Client: My target is LIM domain only protein 3, or possibly one domain of it: MLSVQPKGKQKGCAGCNRKIKDRYLLKALDKYWHEDCLKCACCDCRLGEVGSTLYTKANLILCRRDYLRLFGTTGNCAACSKLIPAFEMVMRARDNVYHLDCFACQLCNQRFCVGDKFFLKNNMILCQTDYEEGLMKEGYAPQVR

My starting minibinder is: SEEARLERIRMMAENLIRRLADIAARTGSPRTRRAARRLIREARRDPEGFMEEVIEDIRRELQ

In silico complex, binder last:
Amino acid sequence: MLSVQPKGKQKGCAGCNRKIKDRYLLKALDKYWHEDCLKCACCDCRLGEVGSTLYTKANLILCRRDYLRLFGTTGNCAACSKLIPAFEMVMRARDNVYHLDCFACQLCNQRFCVGDKFFLKNNMILCQTDYEEGLMKEGYAPQVR
Amino acid sequence: SEEARLERIRMMAENLIRRLADIAARTGSPRTRRAARRLIREARRDPEGFMEEVIEDIRRELQ
Repeated sequence: MLSVQPKGKQKGCAGCNRKIKDRYLLKALDKYWHEDCLKCACCDCRLGEVGSTLYTKANLILCRRDYLRLFGTTGNCAACSKLIPAFEMVMRARDNVYHLDCFACQLCNQRFCVGDKFFLKNNMILCQTDYEEGLMKEGYAPQVR
Repeated sequence: SEEARLERIRMMAENLIRRLADIAARTGSPRTRRAARRLIREARRDPEGFMEEVIEDIRRELQ
């Protein structure tokens, strides 16, 4: 990324459109940049430093943090395994996330109303009835109310 | 439902458009302003297609 300016004609900066007169410049995205011109559109952090990663959407240039805040995902739905976009509403249970439409008992597909109990067994979300039935089949007593 | 999913996608696109407009308004970089405004136009023209492309881009980046 950081390079000594090549011999010959000075390179134009893709960020400010002026010639780069500095001895050092950045080479990124098949273009040349002043060190201060290759920076995140959101937070203005410089992206030419060692260990920095840049992300683009069209010509919008972002650091990883702001790229994921704008365009990222919350994770994979624990029910359907598909990615959930960062701005989609989710349900959470323990370390799992779910689409709103996927937050239902994984055995009977009954959705949960506000106040309903749900249970996690073998990383499956279950209604109370199916959870207790599973315990009975495994030889455990249902939990007393 | 398919209708509820599409409405959520449209709401996500609107939220992203607001954030892109904030970038365009605050930046001192004409390049960044043009890029943000282009993305806004694309998101308004086809919200579902735009958000699907965003999700696919993220999948490629996280492989």

Consultant: Every structure and outcome I describe comes from a computer prediction, and none has been confirmed by experiment.

Client: What does L20F do, in the binder's first helix?

Consultant: It is predicted to weaken binding. Binder L20 only grazes target L60, and with phenylalanine there the complex has no reliable modelled arrangement. The rigid ring may be too bulky for this spot. We keep leucine.

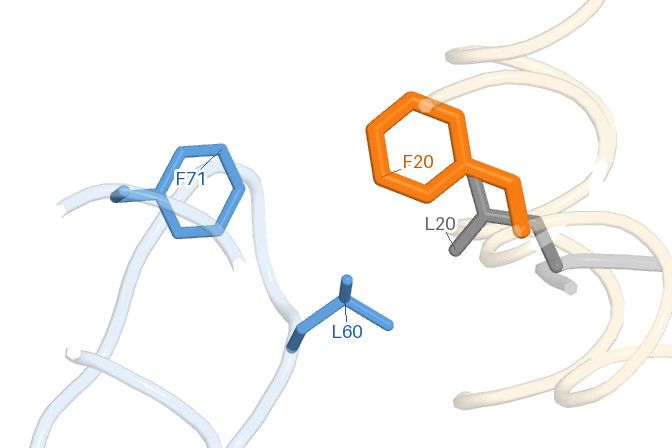
L20F near target L60 and F71, with the old side chain gray, the new one orange and target residues blue. In every panel, a dashed line is a polar contact in that particular model; the text goes by what most predictions agree on, which may be fewer bonds.

Client: And R31Q, in the second helix?

Consultant: Predicted affinity is lower. Binder R31 rests against target W33 and N59, despite lying near the like charge of target K31. Glutamine removes that repulsion but only brushes target A14, G15, K31 and W33. Arginine's long reach seems worth the unfavorable charge, so it stays.

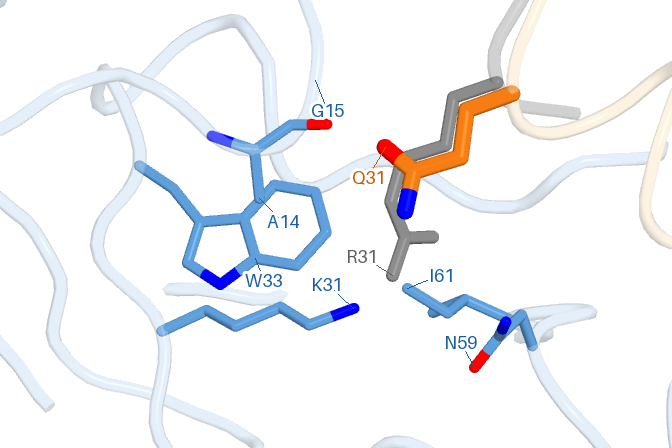
R31Q with target A14, G15, K31, W33 and N59.

Client: How about V54Y, in the third helix?

Consultant: That variant is a much poorer predicted binder. Binder V54 sits against target F71, a compact hydrophobic side chain meeting an aromatic ring. With tyrosine, the binder cannot be placed with confidence, perhaps because there is no room for a large ring and its hydroxyl.

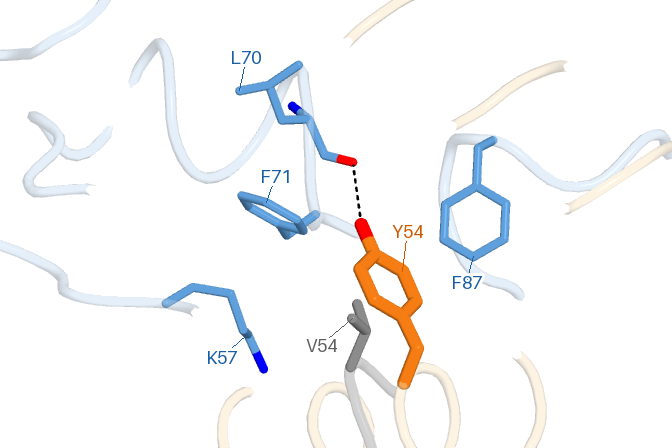
V54Y with target K57, L70, F71 and F87.

Client: What happens with A35K, in the second helix?

Consultant: It is predicted to bind far more weakly. Binder A35 lies against target N59 and L60, while the lysine variant finds no dependable fit. I infer that a long, charged side chain is hard to bury beside that leucine.

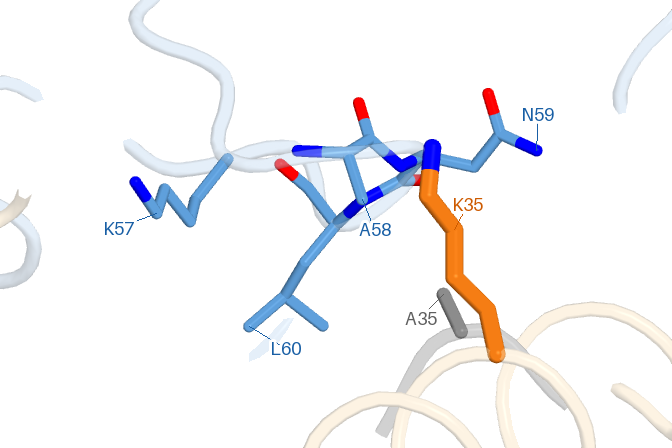
A35K overlaid on the earlier pose, with target K57, A58, N59 and L60.

Client: And L39A, one turn along?

Consultant: Predicted affinity falls sharply. Binder L39 covers target K57, A58 and L60, and with alanine the docking becomes uncertain. A lone methyl group probably leaves too much of that patch unfilled.

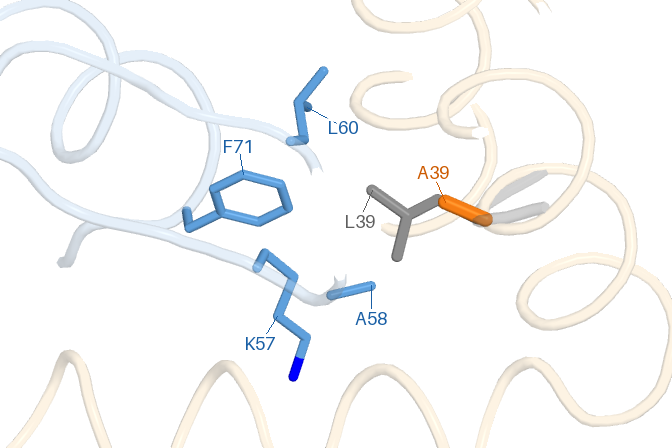
L39A overlaid on the earlier pose, with target K57, A58, L60 and F71.

Client: What about R59T, in the third helix?

Consultant: Predicted binding is essentially unchanged. Binder R59 just skims target L83, and threonine makes no consistent contact, so there seems little to lose. The starting sequence remains the best design so far.

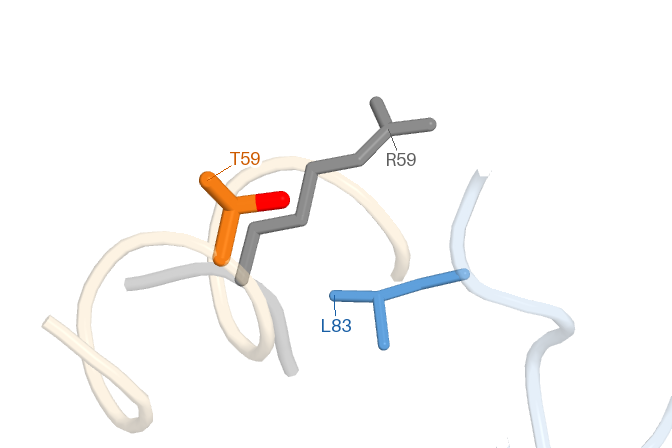
R59T beside target L83.

Client: How does R31E fare?

Consultant: It is predicted to bind more weakly. Glutamate might be expected to pair with target K31, but no salt bridge appears. It gives up arginine's packing on target W33 and N59 and only grazes target A14 and G15, while binder I58 loses target G72. As with glutamine, the shorter side chain seems to cost more than removing the repulsion gains.

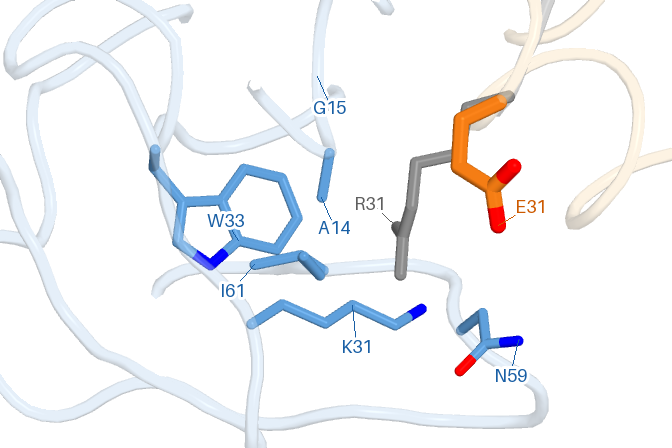
R31E with target A14, G15, K31, W33 and N59.

Client: And F50H, in the third helix?

Consultant: That swap is predicted to weaken binding greatly. Binder F50 has only a glancing contact with target K57, yet histidine leaves the complex without a trustworthy pose. That contact doesn't explain the loss. Phenylalanine may support the binder's own core, where a polar ring would fit poorly.

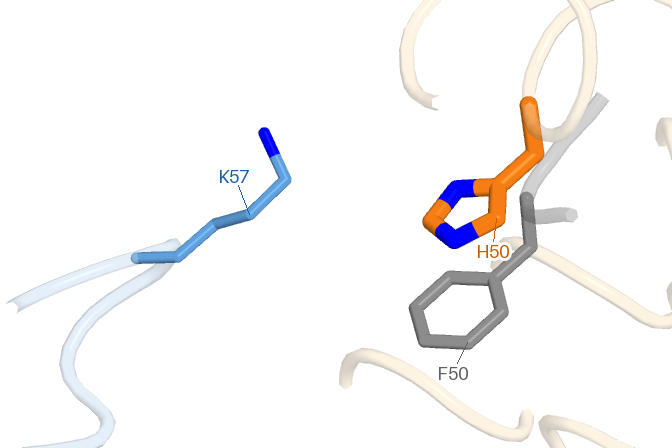
F50H beside target K57.

Client: What does I23W do, in the first helix?

Consultant: Predicted affinity stays about level. Binder I23 touches target C42, whereas tryptophan lies against target L70. Binder L20 also gains L70 and binder R38 hydrogen-bonds to the backbone of target A58, but binder R19 loses L70, and binder R31 trades target W33 and K31 for D44. The contacts rearrange without evident benefit, so we keep isoleucine.

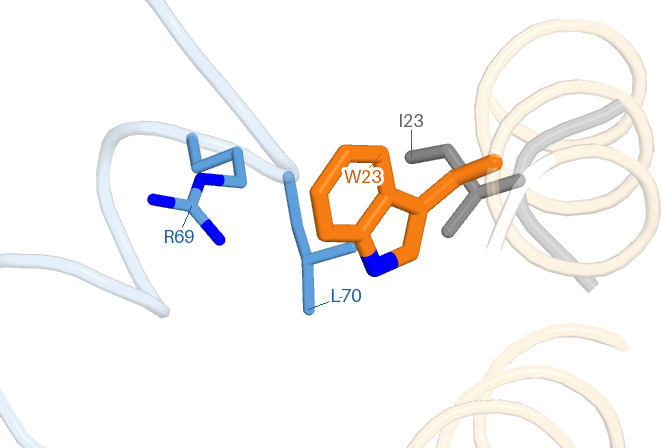
I23W with target R69 and L70, the old binder overlaid on the new pose.

Client: What about A35V?

Consultant: It is predicted to bind far more tightly. Where alanine meets target N59 and L60, valine nestles against target A41, C42 and L60, and the binder shifts. Binder R19 gains a hydrogen bond to the backbone of target L70 and packs against target F71 and A86 instead of L70. Binder R31 leaves the like charge of target K31, and binder I23 loses target C42.

Valine probably fills a small hydrophobic hollow that alanine underfills and lysine cannot suit. This is now the best design so far, and we build on it.

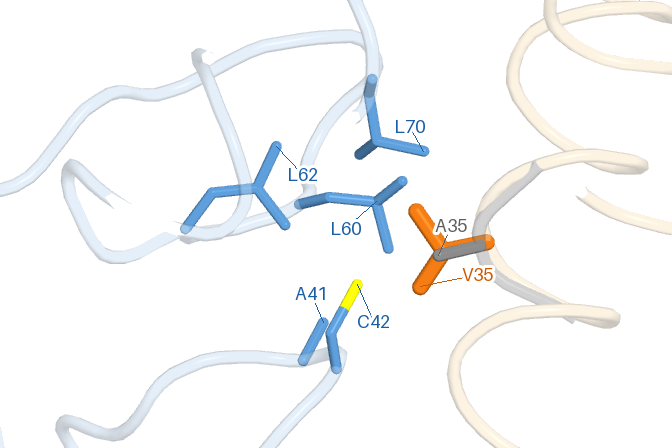
A35V with target A41, C42, L60, L62 and L70, the old binder overlaid on the new pose.

Client: On that background, what does G49A do?

Consultant: It makes no real difference to predicted binding. Neither residue at this third-helix position holds a contact with the target, though binder E53 now leans on target K57. Alanine generally favors a helix more than glycine does, but no benefit shows here, so glycine stays.

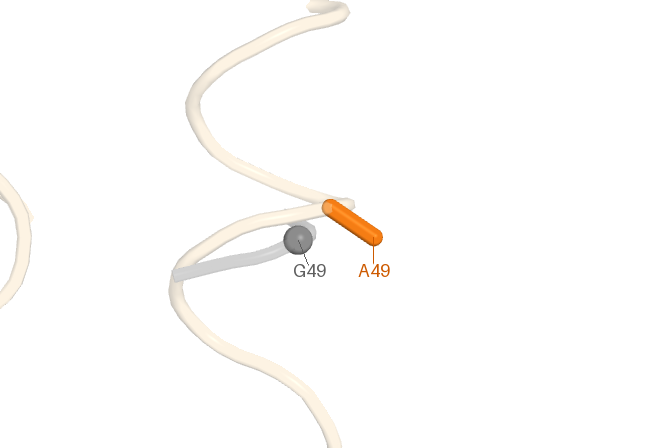
G49A, with no target residue close enough to draw.

Client: And R8E, in the first helix?

Consultant: The variant is an equally good predicted binder, or nearly so. Binder R8 forms a salt bridge with target D101 and touches target L100, and glutamate does neither. Binder M12, L16 and R19 also lose some packing, while binder E53 gains a salt bridge with target K57 and binder F50 reaches target F71. The D101 pairing appears dispensable, but nothing argues for adopting the swap.

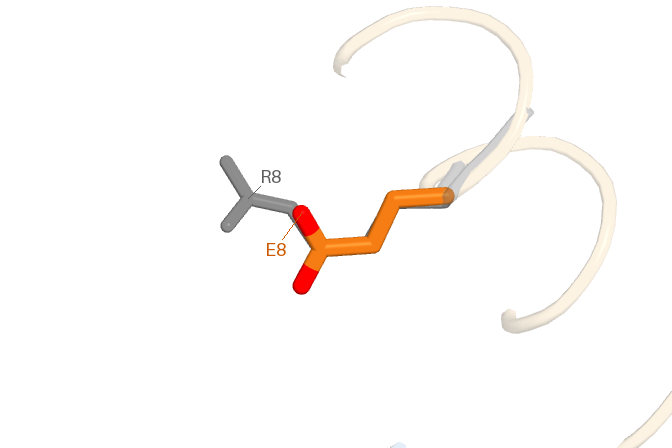
R8E with the old binder overlaid on the new pose and no target residue close enough to draw.

Client: How about I55V, in the third helix?

Consultant: Predicted affinity hardly moves. Binder I55 rests on target F87, while valine, one carbon smaller, only just reaches it. That bit of packing seems to matter little, and we keep isoleucine.

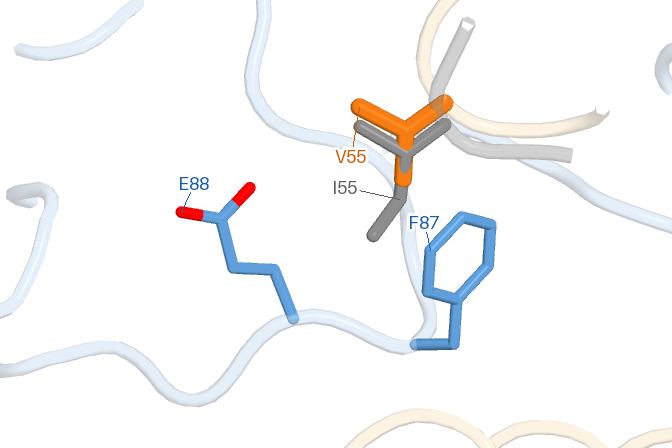
I55V with target F87 and E88.

Client: What happens with T32E, in the second helix?

Consultant: It is predicted to bind about as tightly. Binder T32 touches target C42 and hydrogen-bonds to target R69, and glutamate replaces both contacts with a salt bridge to R69. Binder D57 and E61 gain target Y67 and L68 respectively, while binder R31 loses packing on target D44. It looks like an even trade, so threonine stays.

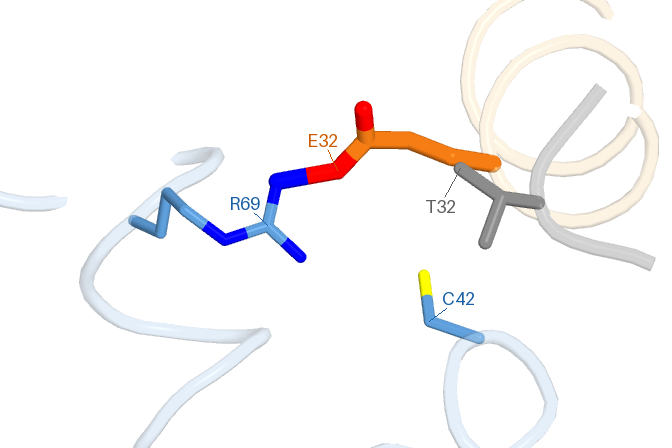
T32E with target C42 and R69.

Client: And R38K, further along that helix?

Consultant: Predicted binding is much the same. Like arginine, lysine hydrogen-bonds to the backbone of target A58 and lies along target A58 and L60. Either long, positive side chain seems able to do this job, and we leave arginine in place.

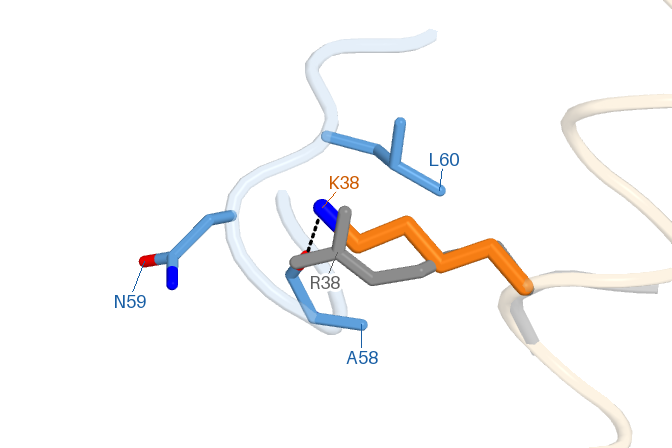
R38K with target A58, N59 and L60.

Client: What about N15F, in the first helix?

Consultant: There is no appreciable change in predicted affinity. Binder N15 touches target F87 and hydrogen-bonds to its backbone. Phenylalanine gives up that bond but spreads over target A86 and F87. Elsewhere, binder R8 loses its salt bridge with target D101, while binder F50, D57 and L62 gain contacts. Gains and losses may cancel, and the swap is not kept.

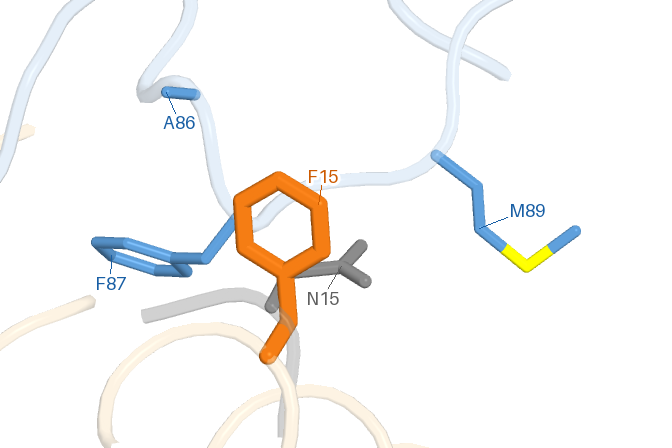
N15F with target A86, F87 and M89.

Client: And N15V?

Consultant: Predicted affinity is about even. Valine keeps asparagine's packing on target F87 without the hydrogen bond, and the wider contacts shift much as they do with phenylalanine. That bond therefore looks optional. The A35V variant remains the best design so far.

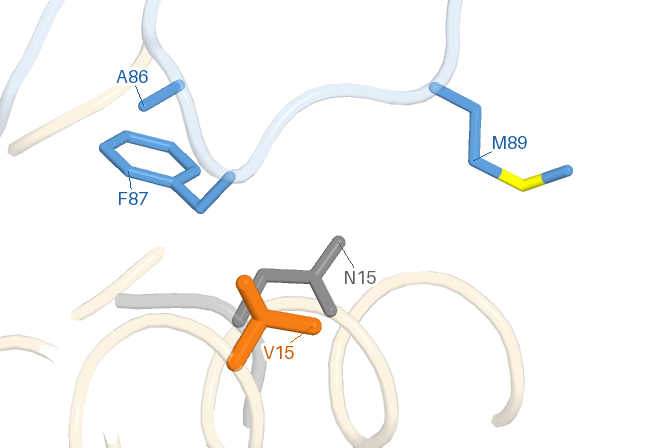
N15V with target A86, F87 and M89.

Client: What does M51L do, in the third helix?

Consultant: It is predicted to strengthen binding. Methionine and leucine both sit against target F87, so the visible differences lie elsewhere. Binder R19 adds a hydrogen bond to the backbone of target F71 while losing target A86, binder L39 reaches target L70, and binder F50 meets target F71. The less flexible leucine may seat the helices better around L70 and F71. A35V+M51L becomes the best design so far.

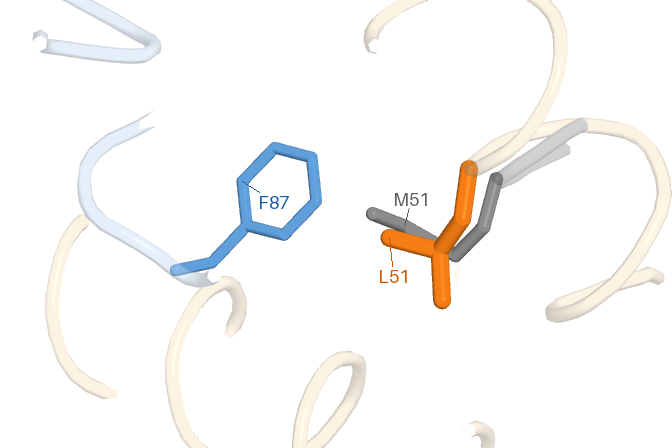
M51L beside target F87.

Client: How does R19A fare, in the first helix?

Consultant: It is a far poorer predicted binder. Binder R19 hydrogen-bonds to the backbone of target R69, L70 and F71 and lies against F71. Alanine's side chain cannot make those bonds, and the variant has no convincing docked position. Arginine probably anchors the binder by offering its guanidinium group to the backbone carbonyls at the end of that target helix.

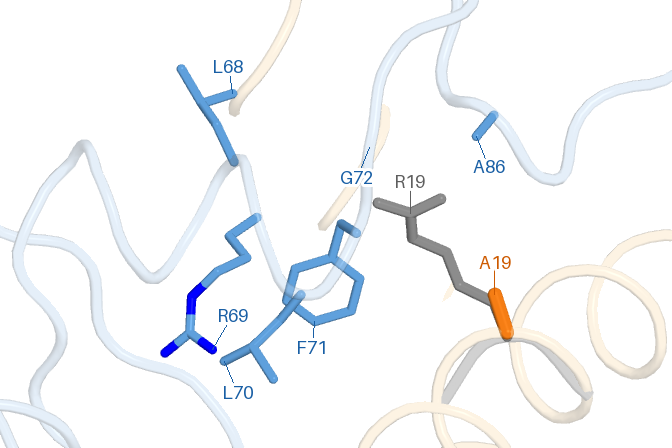
R19A overlaid on the earlier pose, with target R69, L70, F71 and A86.

Client: Which design comes out best overall?

Consultant: A35V+M51L, which has a confidently modelled interface and is predicted to bind far more tightly than the start: SEEARLERIRMMAENLIRRLADIAARTGSPRTRRVARRLIREARRDPEGFLEEVIEDIRRELQ

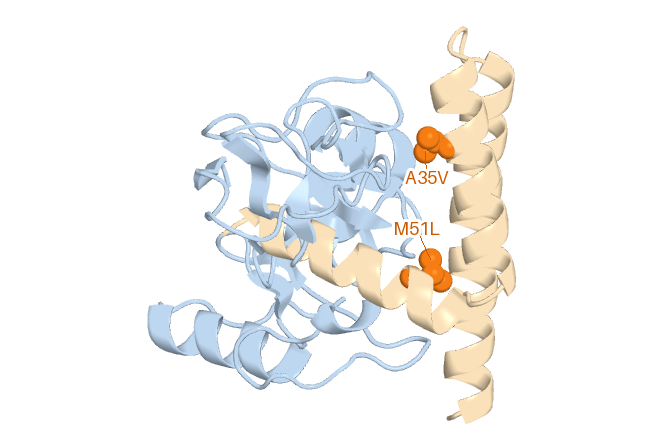
The final complex, with the target pale blue, the binder pale orange and the side chains that differ from the start as orange spheres.

Client: So what does this target want from a binder?

Consultant: The predictions favor well-fitted hydrophobic packing around target L60, L70, F71 and F87, together with an arginine at binder position 19 to grip the backbone of target R69 through F71. On the binder, they favor valine at 35 against target A41, C42 and L60, leucine at 39 across target L60, L70 and F71, and leucine at 51 against target F87. In the starting design they also prefer leucine at 20, phenylalanine at 50, valine at 54, and arginine over glutamine or glutamate at 31.

Binder positions 8, 15, 23, 32, 38, 49, 55 and 59 tolerate the swaps tried, and a new salt bridge or larger ring there brings no clear predicted gain. The predictions argue against trimming binder R19 or L39 to alanine, putting lysine at 35 or histidine at 50, and placing aromatic rings at 20 or 54.